The binder, a nanobody, covered a patch of helix and adjoining loop on an anti-sigma factor antagonist from Azospira, where charged and polar side chains lay beside hydrophobic ones. All structures and binding outcomes below were computed, and none was measured in an experiment.

Target sequence: MDNQAVNRQHNGECSLALEGRLDYSNTVNFHSRCNSLIAMPEASRVILDCGKLTYIDSSGIGALMVINDRVTREGKSLELHNCSSDVKKVLKLVNLHKVLKLV

Starting nanobody: QVQLQESGGGLVQAGGSLRLSCAVSGITVSEISMYWYRQAPGKQRELVAIILRSGQAFYADSAKGRFTISRDNTKNTVYLQMDNLKPEDTAVYYCNAEYGDRDYWGQGTQVTVSS

Predicted starting complex, target first:
């Protein structure tokens, strides 16, 4: 299941589109895709496009936390774009809204 | 058309339990996400618990292990079971839903926990 499409942007941005679910069944693939983006020397901003993300659970939340830590250690930034109200509320409830940039 | 009505608040001693109810009309609770907020005097309203459409629940750190959000689709009602209550849980509790790009709130129910 490959619901996360990579979209490279010029000007230091790299993006990954999240579709459907971010849960236990796809967190390994999610980590792999994000790590590839983080490793690109020209990328300074990693963008997760959440416009088609309809479900997230505790495994997905954990995966976001790990990726944010890795992005930060590399001196880069992570942004979540187009999150649904539900996803935003979940992130706020677990206090990730203060560490993640939500657009 | 959409209405949310909380009930079940009251005065309880520390260590006690209460079950809050949020009766919903105008929308089907199994088809939306539902939320519980609380607001203590002089504090900002804070999110306490979420139940997503899927049935998965999330909790603020202050509520984990003590509060359980659930729903009963036959009664179109969402619940907040609050166990091992503490004086710092004293607040007005509100249920909340988003539907049709609108925010809906109940009137709130007072929970007071005495030491």
């Amino acid at each position: 299941m490959d619901n996360q499409a990579v979209n490279r942007q010029h000007n230091g941005e790299c993006s990954l589109a999240l579709e459907g679910r971010l849960d236990y069944s796809n967190t390994v693939n999610f980590h792999s895709r994000c790590n590839s983006l983080i490793a690109m020397p020209e990328a300074s901003r990693v963008i997760l496009d959440c416009g088609k993300l309809t479900y997230i659970d505790s495994s997905g939340i954990g995966a976001l936390m790990v990726i944010n830590d890795r992005v930060t250690r590399e001196g880069k930034s992570l942004e979540l774009h187009n999150c649904s109200s539900d996803v935003k509320k979940v992130l706020k409830l677990v206090n990730l809204h203060k560490v993640l940039k939500l657009v | 058309q959409v209405q949310l009505q909380e009930s079940g608040g009251g005065l309880v001693q520390a260590g006690g339990s209460l079950r809050l109810s949020c009766a919903v009309s105008g929308i089907t609770v199994s088809e939306i996400s539902m939320y519980w907020y609380r607001q203590a005097p002089g504090k900002q309203r804070e999110l306490v618990a979420i139940i997503l459409r899927s049935g998965q629940a999330f909790y603020a750190d202050s509520a984990k292990g003590r509060f359980t959000i659930s729903r009963d689709n036959t009664k179109n009602t969402v619940y907040l079971q609050m166990d091992n209550l503490k004086p710092e849980d004293t607040a007005v509790y509100y249920c909340n839903a988003e539907y049709g790009d609108r925010d809906y709130w109940g009137q709130g129910t007072q929970v007071t926990v005495s030491s």

Residues were numbered sequentially along each chain, without an antibody numbering scheme. On the target, the patch included Tyr55 and Asp57 in a loop and the helical residues Ser85, Asp86, Lys89, Val90 and Leu93. All mutations were in the binder, mostly in its three binding loops (CDR1 to CDR3), and each variant was made from the best design so far.

## Variant 1: position 33

Serine 33, which hydrogen-bonded from CDR1 to target Asp86, was changed to asparagine. The variant was predicted to be a far inferior binder to the starting design and was dropped. No reliable complex emerged. In this setting, the longer amide may have been unable to reproduce the hydroxyl's bond.

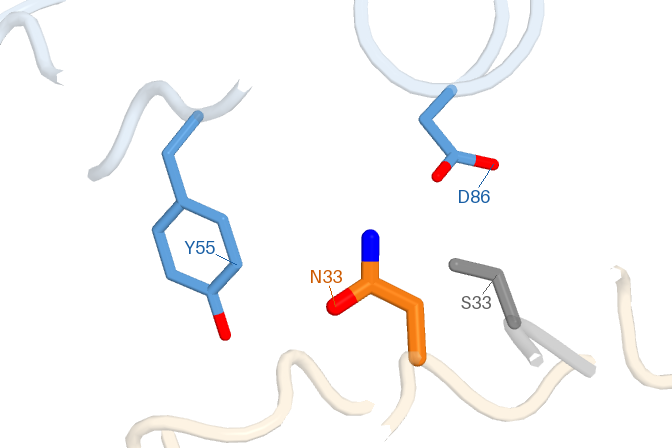
Serine 33 to asparagine near target Tyr55 and Asp86, with the old side chain in gray, the new one in orange and target residues in blue. These views use one predicted model apiece and draw its polar contacts as dashes; the description keeps to bonds found in a majority of the models.

## Variant 2: positions 35 and 52

Tyrosine 35 to tryptophan was paired with leucine 52 to lysine. Tyr35 had hydrogen-bonded to target Asp86 and rested against Lys89, while Leu52 in CDR2 touched Asp86. Against the starting design, the variant was predicted to bind far more weakly. Its placement was uncertain. Losing the tyrosine hydroxyl or crowding a lysine into the interface could each have been responsible.

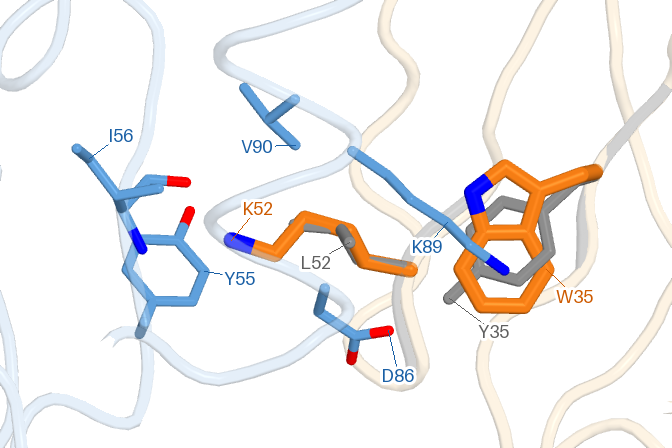
Tyrosine 35 to tryptophan and leucine 52 to lysine, overlaid on the earlier pose near target Tyr55, Asp86 and Lys89.

## Variant 3: positions 58 and 59

Phenylalanine 58 to leucine accompanied tyrosine 59 to tryptophan. Phe58 had lain against target Asp57 and Val90, whereas Tyr59 only grazed Leu93. The pair was expected to lower affinity sharply and was discarded. No binding mode was well supported. Loss of the broad phenyl ring was a plausible cause, although the tryptophan could have contributed.

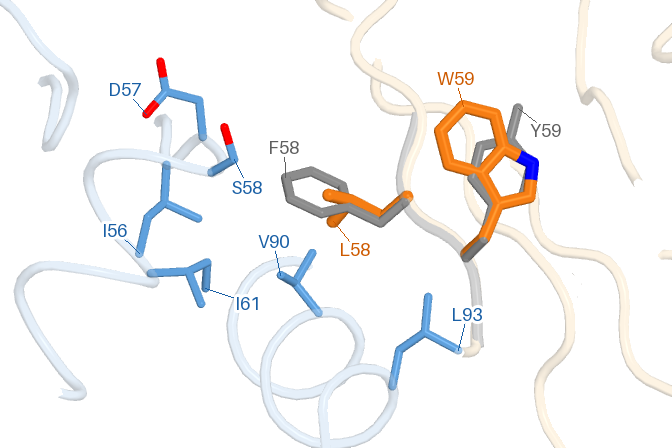
Phenylalanine 58 to leucine and tyrosine 59 to tryptophan, overlaid on the earlier pose near target Asp57, Val90 and Leu93.

## Variant 4: position 28

Threonine 28, a CDR1 residue without consistent contact with the target, was changed to alanine. When this mutation was modeled, the complex was essentially unaffected, and the starting design was retained. Alanine also stayed clear of the target, suggesting that the position contributed little to recognition.

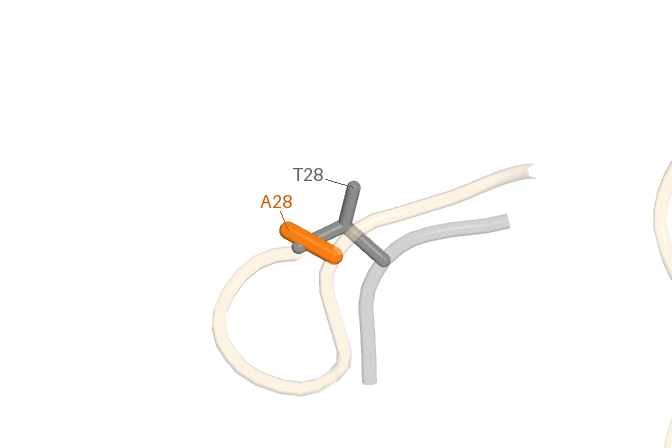
Threonine 28 to alanine, with no target residue close enough to be drawn.

## Variant 5: position 50

Isoleucine 50 to leucine altered a CDR2 side chain nestled against target Lys89, Val90 and Leu93. With leucine, the binder was expected to bind much less tightly, so isoleucine stayed. The complex could not be modeled with confidence. The two residues are equal in size, but isoleucine branches at the beta carbon, next to the backbone, so shape probably mattered here.

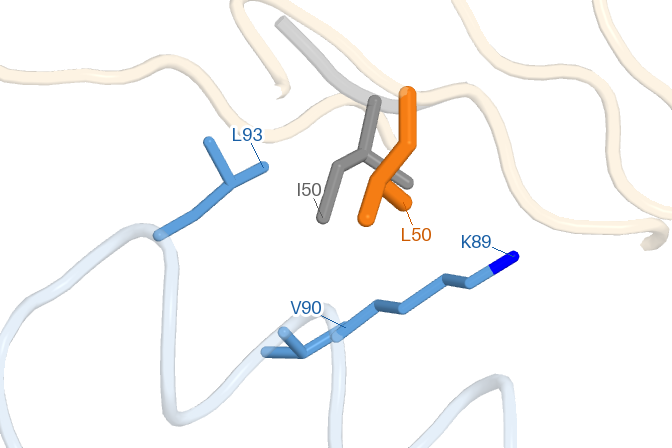
Isoleucine 50 to leucine beside target Lys89, Val90 and Leu93.

## Variant 6: positions 54 and 56

Serine 54 to methionine was combined with glutamine 56 to tryptophan. These CDR2 residues had touched target Tyr55 and Asp57, respectively. The predicted interface became far weaker, and the variant was set aside. No dependable pose was found. A bulky indole may have fitted poorly against the polar target loop, but the mutations were not separated.

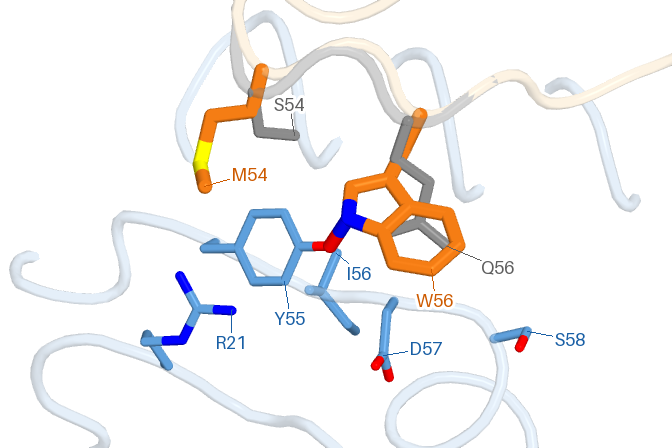
Serine 54 to methionine and glutamine 56 to tryptophan near target Arg21, Tyr55, Asp57 and Ser58.

## Variant 7: positions 35 and 56

Tyrosine 35 to histidine and glutamine 56 to arginine replaced the residue contacting target Asp86 and Lys89 and one touching Asp57. The result was predicted to be a much poorer binder than the starting design. Its position on the target was unresolved. Arginine could in principle pair with Asp57, but the shorter histidine may have failed to reach Asp86.

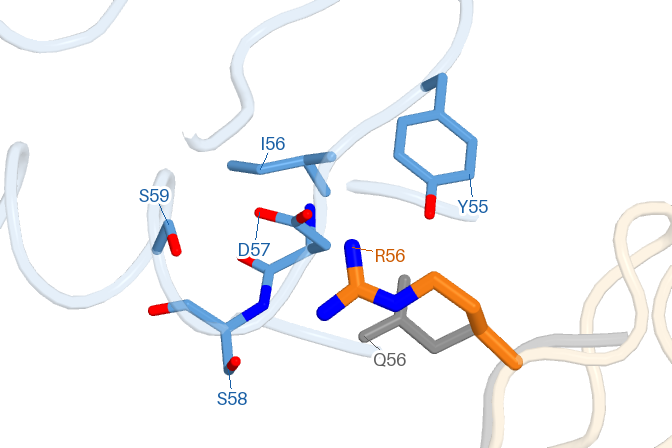
Glutamine 56 to arginine, overlaid on the earlier pose near target Tyr55, Asp57 and Ser58.

## Variant 8: positions 53 and 103

Arginine 53 to lysine in CDR2 accompanied aspartate 103 to glutamate in CDR3. Neither original residue had engaged the target consistently. The variant was predicted to bind more tightly than the starting design and became the best design so far. Lys53 remained away from the target, while Glu103 brushed Lys89. The longer acid may have brought its charge nearer that lysine, although neither mutation was tested alone.

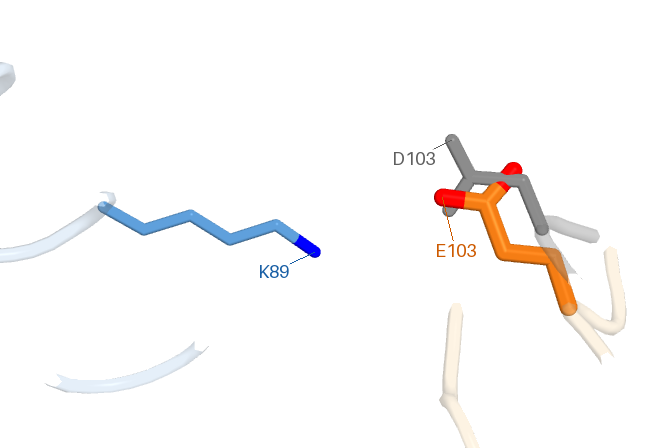
Aspartate 103 to glutamate near target Lys89.

## Variant 9: position 98

Glutamate 98 in CDR3 was changed to histidine. It had formed a hydrogen bond with target Ser85 and a salt bridge with Lys89, while lying close to the like-charged Asp86. The mutation was expected to reduce affinity greatly and was not kept. No credible complex was obtained. Losing the salt bridge probably outweighed any relief of repulsion.

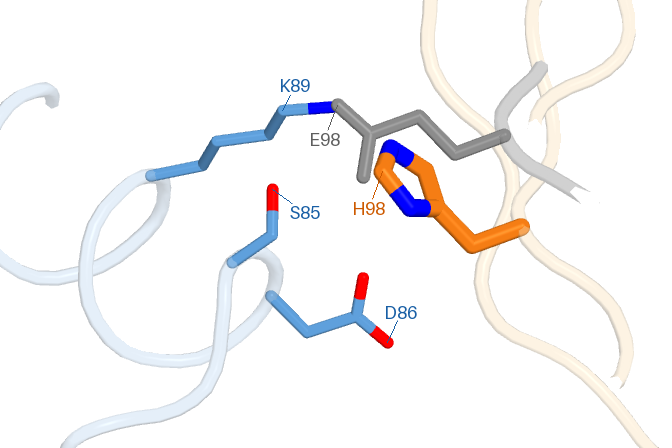
Glutamate 98 to histidine near target Ser85, Asp86 and Lys89.

## Variant 10: positions 33 and 54

Serine 33 to asparagine was combined with serine 54 to methionine, replacing a hydrogen bond to target Asp86 and a contact with Tyr55. When the pair was modeled, the complex was greatly stabilized, and both mutations were carried forward.

Met54 lay against target Arg21 and Tyr55, while Asn33 only skimmed Tyr55 and Asp86. Binder Leu52 moved from Asp86 and Val90 to Tyr55 and Asp57, Lys53 gained contact with Tyr55, and Gln56 lost Asp57. CDR2 thus appeared to gather around the tyrosine ring, a suitable partner for methionine's flexible, nonpolar chain. Both mutations had appeared in variants with far weaker predicted binding, so their effects probably depended on context, which now also included Lys53 and Glu103.

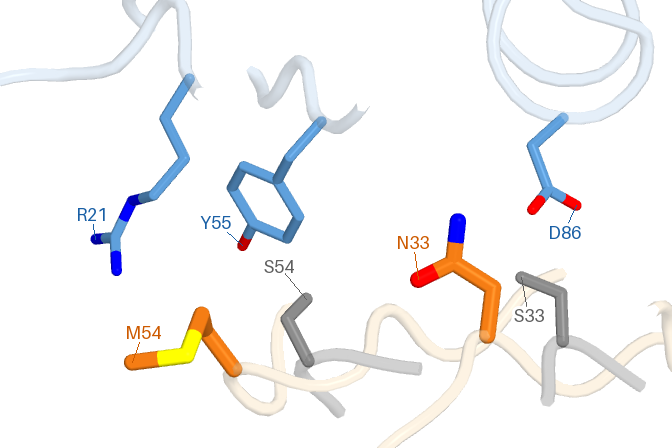
Serine 33 to asparagine and serine 54 to methionine near target Arg21, Tyr55 and Asp86.

## Variant 11: positions 52 and 59

Leucine 52 to valine was paired with tyrosine 59 to phenylalanine. Leu52 had contacted target Tyr55 and Asp57, and Tyr59 had grazed Leu93. The variant was expected to bind about as tightly as the best design so far and was not adopted. Val52 kept only Tyr55, and Phe59 still grazed Leu93. Binder Gln56 regained Asp57, while it and Phe58 lost Ser58. These small exchanges apparently balanced.

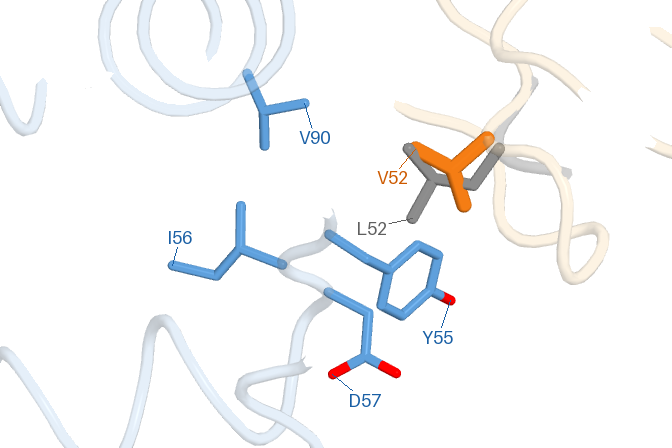
Leucine 52 to valine near target Tyr55, Ile56, Asp57 and Val90.

## Variant 12: positions 50 and 98

Isoleucine 50 to aspartate and glutamate 98 to tyrosine replaced the side chain against target Lys89, Val90 and Leu93 and the acid bridging Ser85 and Lys89. The computed interface became much weaker, and neither mutation was kept. The binder had no well-defined pose. A charge beside hydrophobic residues and the lost salt bridge were both plausible causes.

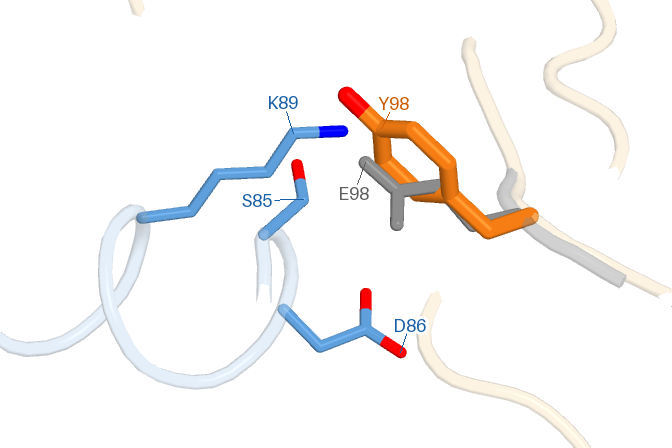
Glutamate 98 to tyrosine, overlaid on the earlier pose near target Ser85, Asp86 and Lys89.

## Variant 13: position 98

Glutamate 98, the partner of target Ser85 and Lys89, was changed to phenylalanine. The variant was predicted to be a far inferior binder and was dropped. It could not be placed reliably. A phenyl ring could supply neither the hydrogen bond nor the negative charge, consistent with the histidine result.

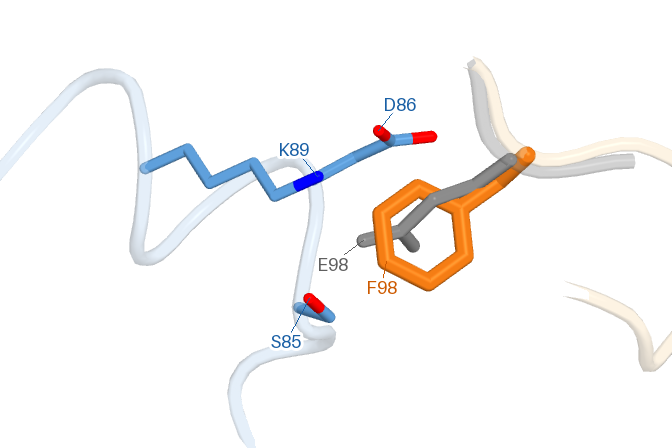
Glutamate 98 to phenylalanine, overlaid on the earlier pose near target Ser85, Asp86 and Lys89.

## Variant 14: position 52

Leucine 52 to proline changed the residue lying against target Tyr55 and Asp57. Relative to the best design so far, predicted binding was far weaker, and leucine stayed. No convincing complex formed. Since a valine had been tolerated, the likely problem was proline's constrained backbone distorting CDR2 rather than its smaller size.

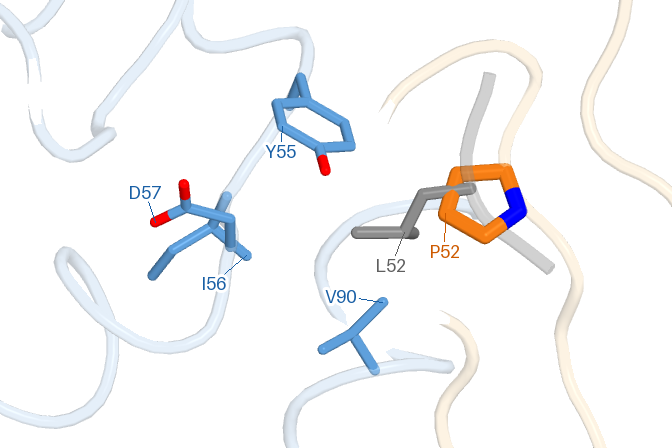
Leucine 52 to proline near target Tyr55, Ile56, Asp57 and Val90.

## Variant 15: position 50

Isoleucine 50, in contact with target Lys89, Val90 and Leu93, was changed to valine. The mutation was expected to leave affinity roughly intact and was not adopted. Val50 reached only Leu93. Binder Tyr35 gained packing against Asp86 and a hydrogen bond to its backbone, while Phe58 lost Asp57. Valine shares isoleucine's beta branch, which may explain why it was tolerated when leucine was not.

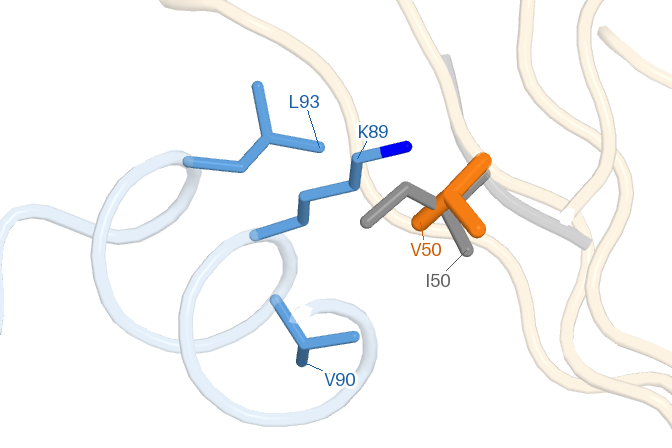
Isoleucine 50 to valine beside target Lys89, Val90 and Leu93.

## Variant 16: positions 50 and 58

Isoleucine 50 and phenylalanine 58 were both changed to tryptophan. Ile50 had met target Lys89, Val90 and Leu93, and Phe58 by now spanned Asp57, Ser58, Ile61, Val90 and Val94. In the model, the complex was severely destabilized, and the variant was discarded. No pose was trustworthy. The large indoles probably overfilled a closely fitted region.

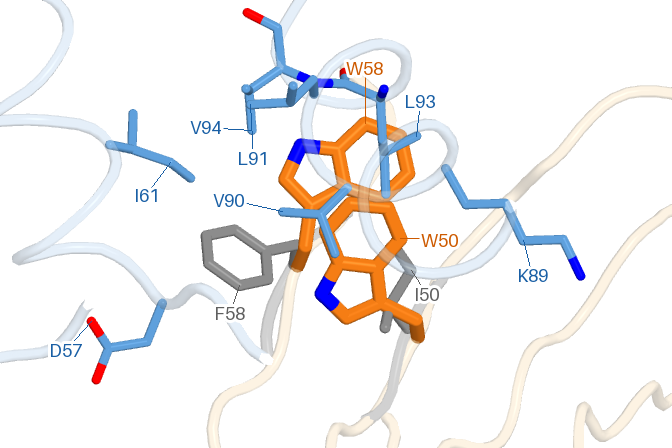
Isoleucine 50 and phenylalanine 58 to tryptophan, overlaid on the earlier pose near target Ile61, Val90, Leu93 and Val94.

## Variant 17: positions 52 and 58

Leucine 52 to methionine accompanied phenylalanine 58 to glutamate, altering the contact with target Tyr55 and Asp57 and the ring beside Ile61, Val90 and Val94. The variant was expected to bind far less tightly and was set aside. Its orientation remained uncertain. Glutamate plausibly suited neither those hydrophobic residues nor the nearby Asp57, though methionine's share was unknown.

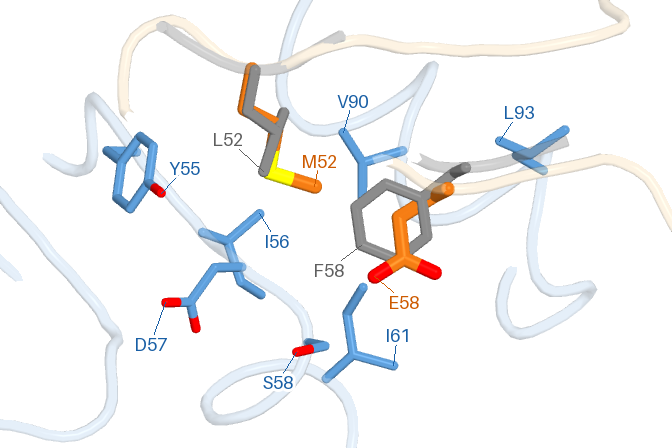
Leucine 52 to methionine and phenylalanine 58 to glutamate near target Tyr55, Asp57, Ile61 and Val90.

## Variant 18: position 98

Glutamate 98 was changed to aspartate. Besides bonding to target Ser85 and Lys89, the glutamate had pressed against Asp86. The predicted interface became stronger, and this variant became the best design so far. Asp98 preserved the hydrogen bond and the salt bridge. It remained near Asp86 but no longer pressed against it, so the shorter acid may have eased an unfavorable encounter.

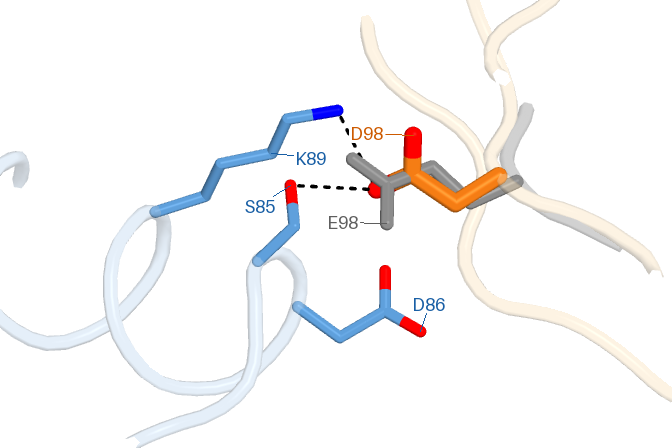
Glutamate 98 to aspartate near target Ser85, Asp86 and Lys89.

## Variant 19: positions 58 and 103

Phenylalanine 58 to serine was paired with glutamate 103 to tyrosine. Phe58 had covered target Asp57, Ser58, Ile61 and Val94, and Glu103 now formed a salt bridge with Lys89. The variant was predicted to be a much poorer binder and was dropped. No reliable arrangement emerged. Loss of either the hydrophobic cover or the charge pair could have accounted for this.

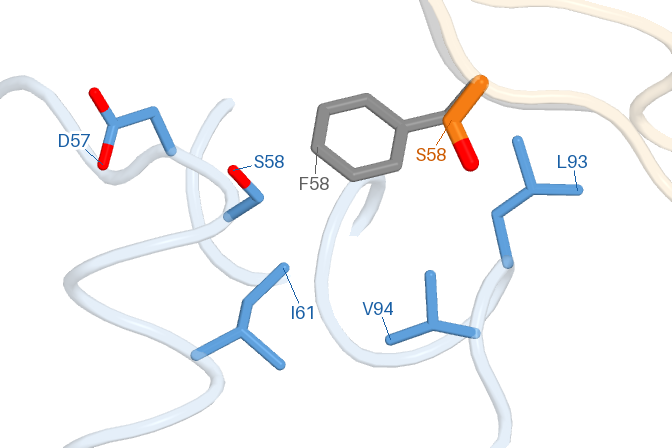
Phenylalanine 58 to serine, overlaid on the earlier pose near target Asp57, Ser58, Ile61 and Val94.

## The resulting design and the target's preferences

Variant 18 was the best overall, with a confidently modeled interface and far stronger predicted binding than the starting design. It carried serine 33 to asparagine, arginine 53 to lysine, serine 54 to methionine, glutamate 98 to aspartate and aspartate 103 to glutamate.

Final sequence: QVQLQESGGGLVQAGGSLRLSCAVSGITVSEINMYWYRQAPGKQRELVAIILKMGQAFYADSAKGRFTISRDNTKNTVYLQMDNLKPEDTAVYYCNADYGDREYWGQGTQVTVSS

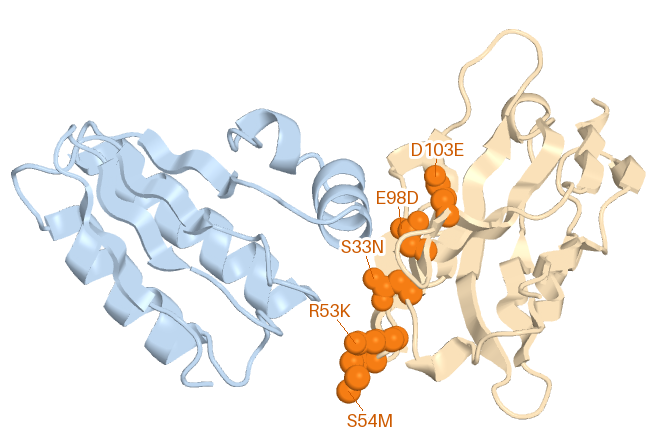
The final complex, with the target in pale blue, the binder in pale orange and side chains differing from the start as orange spheres.

The predictions favored acidic side chains around target Lys89, with binder Asp98 and Glu103 forming salt bridges and Asn96 adding a hydrogen bond. At position 98, the shorter acid was preferred. Tyr35 supplied a hydrogen bond to target Asp86.

On the hydrophobic surface, they favored a beta-branched isoleucine or valine at binder position 50, beside framework Leu47, and phenylalanine at 58 against target Ile61 and Val94. At the target loop, they favored the side chains of Leu52, Lys53 and Met54 gathered around Tyr55, with Met54 accompanied by Asn33 and with Gln56 hydrogen-bonding to target Ser58.

The predictions disfavored aromatic residues at 98, leucine at 50 and proline at 52. Every variant that replaced Tyr35, Gln56 or Phe58, or put a charged or bulky residue at 50, also had far weaker predicted binding, although each carried a second mutation.